The target is an AraC family transcriptional regulator from Cupriavidus, possibly just one domain of it.

Target sequence: MVQFAVDAISLESDPIGGHAESLRLPCAAVCVTGGVLLVNGLHTSLLAQLPWPPDYLSFEAGGERHRFPVARPAITGPRAVRFPIL

Starting minibinder: SKLEEELIELINKFLQADSISKKEAKKALKSVKKLVKEAEKGSEEARKHASALVAHFMNLLKRSGKMEKIIKELRKFVKKHKKIAKLVPDSILN

Predicted complex (target, then binder):
């Protein structure tokens, strides 16, 4: 289990046709545990703005970029979202 | 709270679905209307979740195709609830 304080995550979609799209979503923390990313402090209404579904989740912490392939998220609380890691 | 739990449960149902049948969409519309009415009278947090519910349902309807009547009914309903409507992105609602 590893927890990162972050300013935002980026959700990336790589649709057929080669036009990758990316959306930056402000949040407070990402916890990597048990094959999932737990994102806290995320306003869940922002997920509706994605080109659906997302393919990758990335964030910057400690000056390093972290990037994970992800499946569809589930909302687990008012400002909490779980992304399964593929 | 109970209202917040119901909102999150339905949002997750819409998030996980690739599409929805017209019969199920009509049933879901009734549930969405009920929750939006309750949320508008509630806390700001409840209204934020209701706006998310509307946005996710709208996207599900659009990606399912052939839902124009249901989309129009939902849009008309949500616009009557200005505290919720202002929280839904314009591109989704309009």
């Amino acid at each position: 289990m590893v927890q990162f304080a972050v300013d935002a995550i980026s959700l990336e979609s790589d649709p057929i046709g080669g036009h990758a799209e990316s959306l930056r979503l402000p949040c407070a923390a990402v916890c990597v545990t048990g094959g999932v990313l737990l994102v806290n402090g995320l306003h869940t209404s922002l997920l509706a703005q994605l080109p659906w579904p997302p393919d990758y989740l990335s964030f910057e912490a400690g000056g390093e970029r972290h990037r994970f392939p992800v499946a569809r998220p589930a909302i687990t609380g008012p400002r909490a979202v779980r992304f399964p890691i593929l | 709270s109970k209202l917040e739990e119901e909102l999150i449960e339905l949002i997750n149902k819409f998030l996980q679905a690739d599409s929805i049948s017209k019969k199920e969409a009509k049933k879901a519309l009734k549930s969405v209307k009920k929750l939006v009415k309750e949320a508008e009278k509630g806390s700001e947090e409840a209204r934020k979740h209701a706006s998310a519910l509307v946005a996710h349902f709208m996207n599900l309807l659009k990606r399912s195709g052939k839902m124009e009547k249901i989309i129009k009914e939902l849009r008309k309903f949500v616009k009557k609830h200005k505290k919720i409507a202002k929280l839904v992105p314009d591109s989704i609602l309009n």

All structures and effects on binding described here are computed predictions, not measurements.

What happens when the binder takes H56Q and N59Y in helix 3?

The candidate underperforms the starting design in silico by a wide margin. Originally, H56 rests against target L47 and A48, while N59 hydrogen-bonds to the backbone of A48. With both replaced, the model cannot place the binder reliably, and either mutation could be responsible.

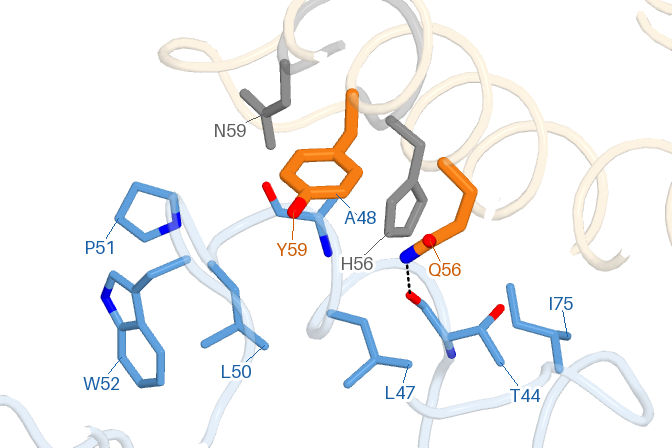
H56Q and N59Y near target L47, A48 and W52, with old side chains gray, new ones orange and target residues blue. Each close-up shows one of several predicted models, with close polar atoms joined by dashes; the text goes by what most predictions agree on, which may be fewer bonds.

How do E45D and N59R, also in helix 3, fare?

The predicted effect is positive, and this candidate becomes the incumbent. The shorter D45 keeps the salt bridge to target R79 and adds a hydrogen bond to target H43. R59, also a hydrogen-bond donor, preserves the link to the target's A48 backbone. Binder K48 gains contact with target S45, while binder H56 loses target A48. Neither mutation can be credited alone.

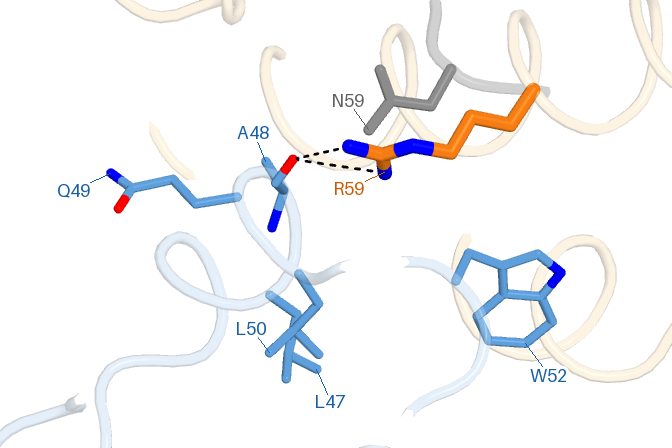
N59R beside target A48, Q49 and W52.

What about N12M in helix 1 together with R63W in helix 3?

This pair is far inferior by the score, with no dependable binding pose. Binder N12 lies against target A74 and I75 and hydrogen-bonds to the I75 backbone, a bond methionine's side chain is poorly suited to make. Tryptophan removes the like-charge pairing of binder R63 with target R72 but adds bulk. Their separate effects are unknown.

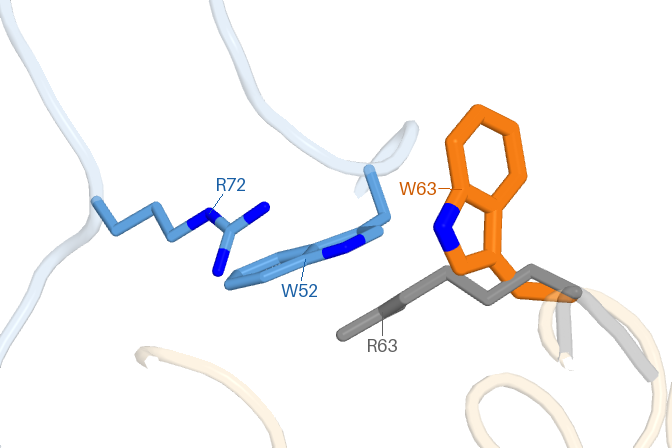
R63W laid onto the earlier pose, with target W52 and R72.

How does N12E do on its own?

It underperforms severely in silico, and the binder's placement becomes uncertain. Asparagine's amide can both donate and accept hydrogen bonds, whereas glutamate is longer, charged and normally only an acceptor. The target strand at A74 and I75 probably favors a compact, neutral, polar partner, which would also fit the methionine result.

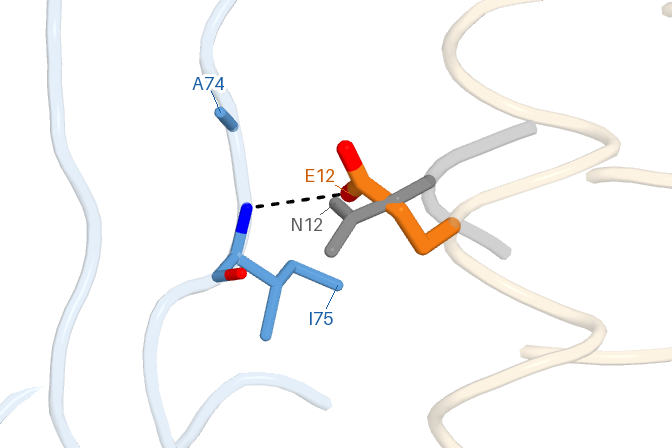
N12E beside target A74 and I75.

What comes of L15V in helix 1 with A55Q in helix 3?

The predicted effect is strongly negative. In the incumbent, L15 nestles against target W52 and I75, and A55 against target A48; the candidate has no convincing docked arrangement. Valine may fall short of the hydrophobic patch, glutamine may crowd a close fit, or both.

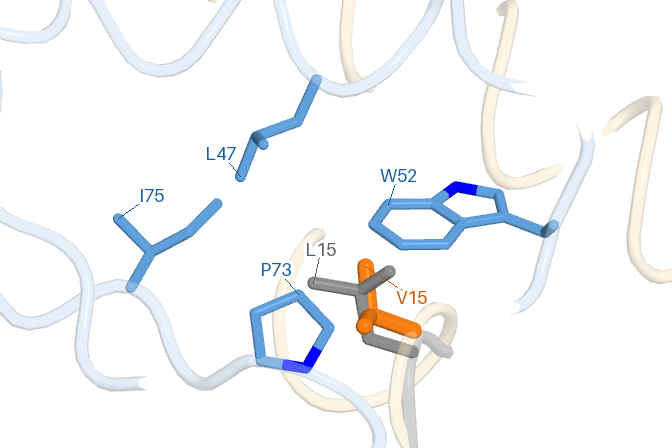
L15V among target L47, W52, P73 and I75.

What does R59G do in helix 3?

It is inferior to the incumbent by the score. Glycine gives up the hydrogen bond to the target's A48 backbone and only grazes that residue. The binder shifts: its L53 and H56 gain contacts with target P78 and T44 respectively, but L15 leaves target I75, and Q16 and A17 lose their backbone bonds to target R72. A side chain at 59 seems to help hold the whole binder in position.

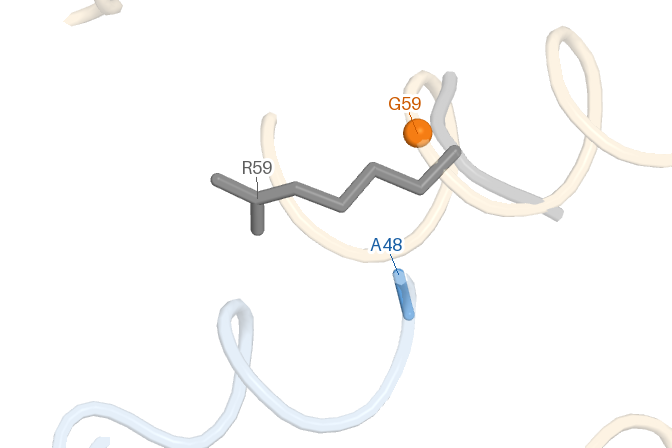
R59G near target A48, with the old binder laid onto the new pose.

And L15H combined with R63M?

In silico, the candidate underperforms heavily and yields no trustworthy pose. Histidine puts a polar ring where leucine meets the hydrophobic target residues W52 and I75, a plausible cost. Methionine removes the positive charge near target R72, but its contribution cannot be separated.

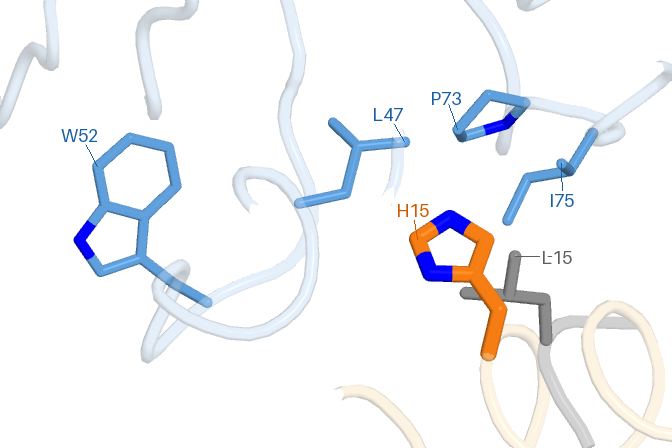
L15H with target L47, W52, P73 and I75.

What follows from D18E, in the loop after helix 1?

The predicted effect is negative. Both aspartate and glutamate form a salt bridge with target R72, so the contacts do not explain the drop.

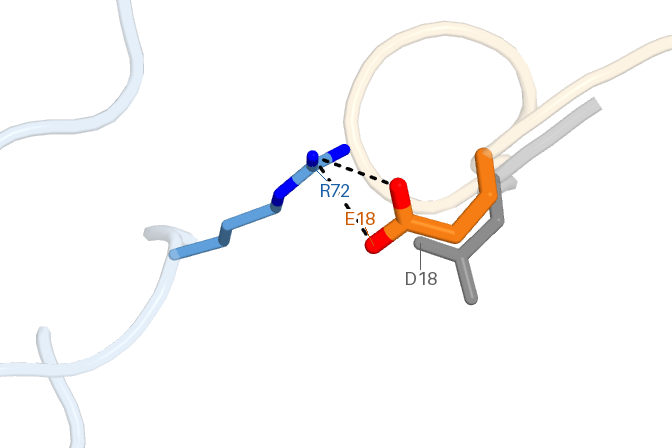
D18E next to target R72.

How does helix 3 respond to D45S and S51L?

The candidate underperforms in silico. Serine has no lasting contact with the target, forfeiting D45's salt bridge to R79 and hydrogen bond to H43. Binder position 51 stays marginal, brushing target A48 before and target S45 after, and binder K48 loses its contact with target S45. The missing acid is the likelier cause, though it is not tested alone.

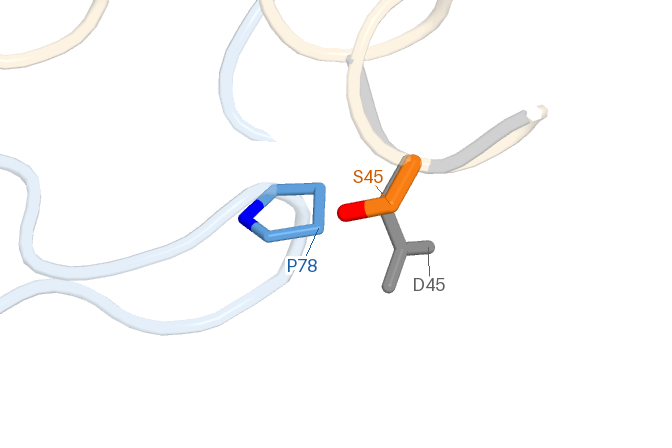
D45S near target P78, with the old binder laid onto the new pose.

What is the result of K48T in helix 3?

By the score it is far inferior. The binder's lysine lies against target H43 and S45, and with threonine the model settles on no reliable complex. A short, beta-branched side chain may lack the reach of lysine's hydrocarbon stem, and it is also less favorable in a helix.

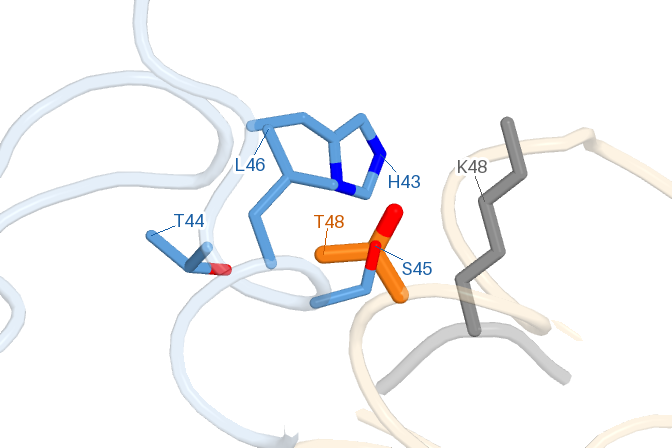
K48T laid onto the earlier pose, with target H43, T44, S45 and L46.

How does Q16N in helix 1 compare?

Its predicted effect is negative. Q16 bonds to target R72 through its own backbone and also hydrogen-bonds to the backbone of target P73. N16 merely skims both, although binder I8 gains contact with target G77. Asparagine offers the same amide one carbon shorter, so reach probably matters here.

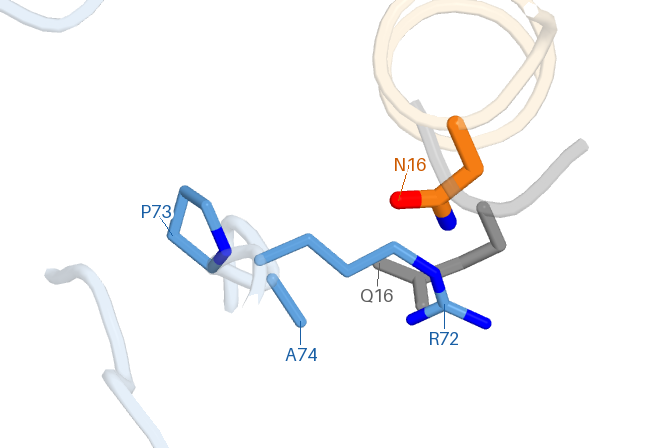
Q16N beside target R72, P73 and A74.

What does K48L bring?

It outperforms the incumbent in silico by a large margin and takes its place. The pose shifts, and binder position 48 trades target H43 and S45 for P78, whose nonpolar ring is a natural partner for leucine. Binder D45, H49 and A52 gain packing on target P78, G77 and T44, respectively. Lost are binder I8's contact with target I75, A55's with target A48, and H49's hydrogen bond to target T44. Better hydrophobic seating around P78 plausibly outweighs these losses.

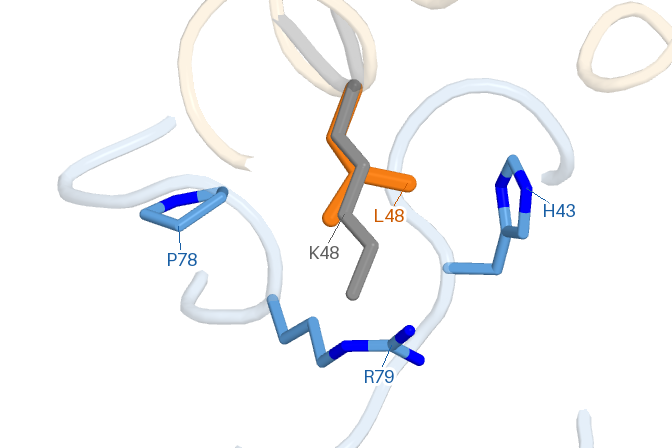
K48L with target H43, P78 and R79, the old binder laid onto the new pose.

Where do H49L and R59N in helix 3 lead?

The candidate is superior by the score and is carried forward. Binder H49 touches target G77 and P78; leucine keeps only P78, giving it another nonpolar neighbor. R59 by now only leans on target A48, and returning to asparagine restores the backbone hydrogen bond. Either mutation, or both, could supply the gain.

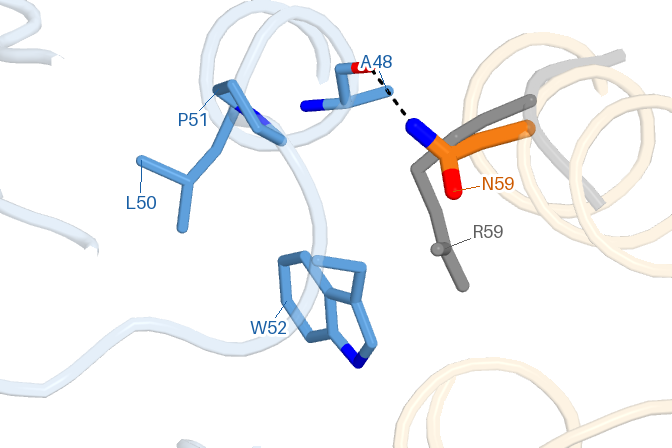
R59N beside target A48, L50, P51 and W52.

What about A17D, in the loop after helix 1?

The score is essentially unchanged, so the incumbent stays. A17's backbone bond to target R72 gives way to a glancing contact, and binder Q16 loses its bond to target P73. Aspartate forms no salt bridge despite the nearby arginine. The contacts leave unclear why these losses cost so little.

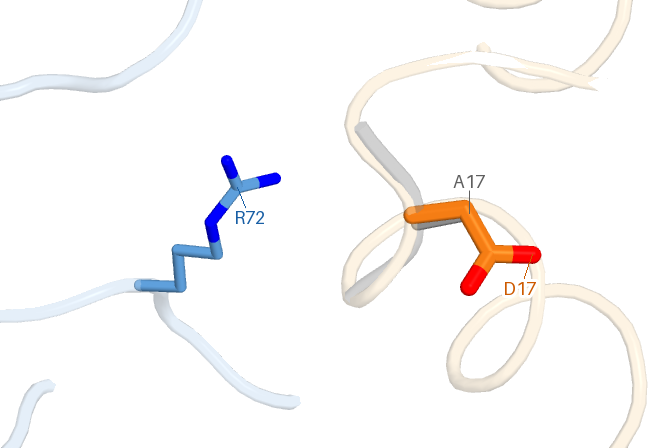
A17D near target R72.

What happens with Q16W and, in the binder's C-terminal loop, P89T?

The predicted effect is sharply negative. W16 keeps the contact with target R72 and the bond to the P73 backbone, and adds packing on P73. Yet binder N12 loses target A74, L15 loses its backbone bond to target R72, and R63 moves away from R72, while H56 gains target I75. P89 sits against target S45 and L46, whereas threonine hardly reaches L46 and Q49. The bulky indole may disturb its neighbors, or the loop may need proline's rigidity.

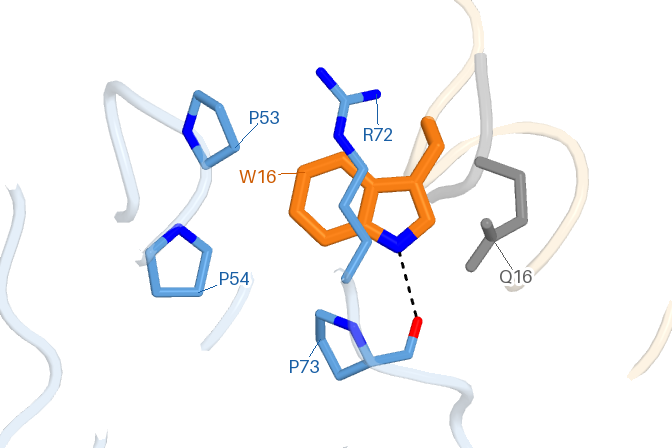
Q16W with target P53, P54, R72 and P73.

How do L48F and S51Y in helix 3 fare?

They underperform in silico. F48 keeps target P78 and adds H43, while Y51 loses serine's faint touch on target S45 and finds no stable partner. Binder A52 comes away from target T44, and binder I92 from target A48 and Q49. The larger rings may disrupt the fit, though neither is tested alone.

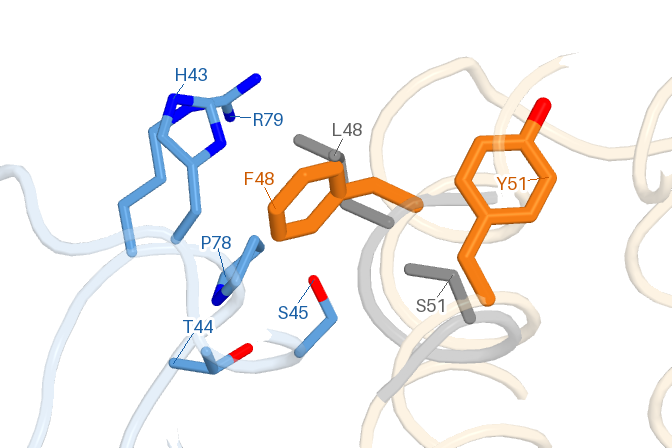
L48F and S51Y near target H43, S45, P78 and R79.

Which design comes out best overall?

It is the one carrying E45D, K48L and H49L, with position 59 back at its original asparagine. It far outperforms the start in silico, and its interface is predicted with confidence.

Final sequence: SKLEEELIELINKFLQADSISKKEAKKALKSVKKLVKEAEKGSEDARLLASALVAHFMNLLKRSGKMEKIIKELRKFVKKHKKIAKLVPDSILN

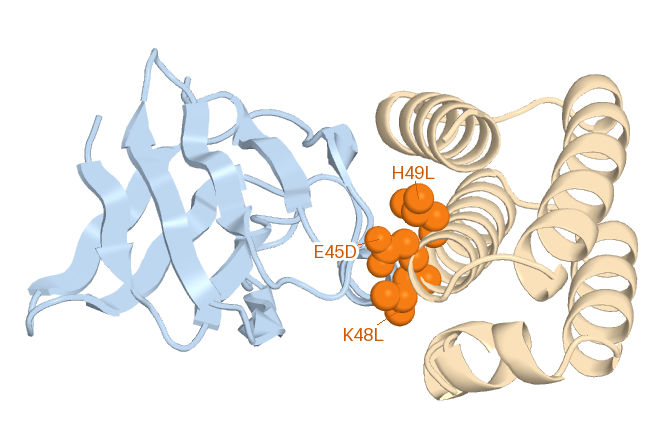
The final complex, with the target pale blue, the binder pale orange and side chains that differ from the start as orange spheres.

What does this target want from a binder?

The predictions favor nonpolar packing on target P78, supplied by leucines at binder positions 48 and 49, with D45 alongside pairing with target R79. K48L is the clearest single gain. Across the interface, they favor keeping binder L15 against target W52 and I75, and D18 paired with target R72. Neutral amides suit the target's exposed backbone: binder N12 at I75, Q16 at P73 and N59 at A48. The best design also sets small A52 and A55, along with H56, against the target's T44 to A48 helix, with binder P89, S91 and I92 nearby, though none of these is tested alone.

The predictions disfavor glutamate at binder position 12 or 18, asparagine at 16, threonine at 48 and glycine at 59, so even a change of one carbon can matter. Replacing L15, removing the acid at 45 and introducing large aromatic rings also look unfavorable, but that evidence comes only from paired mutations.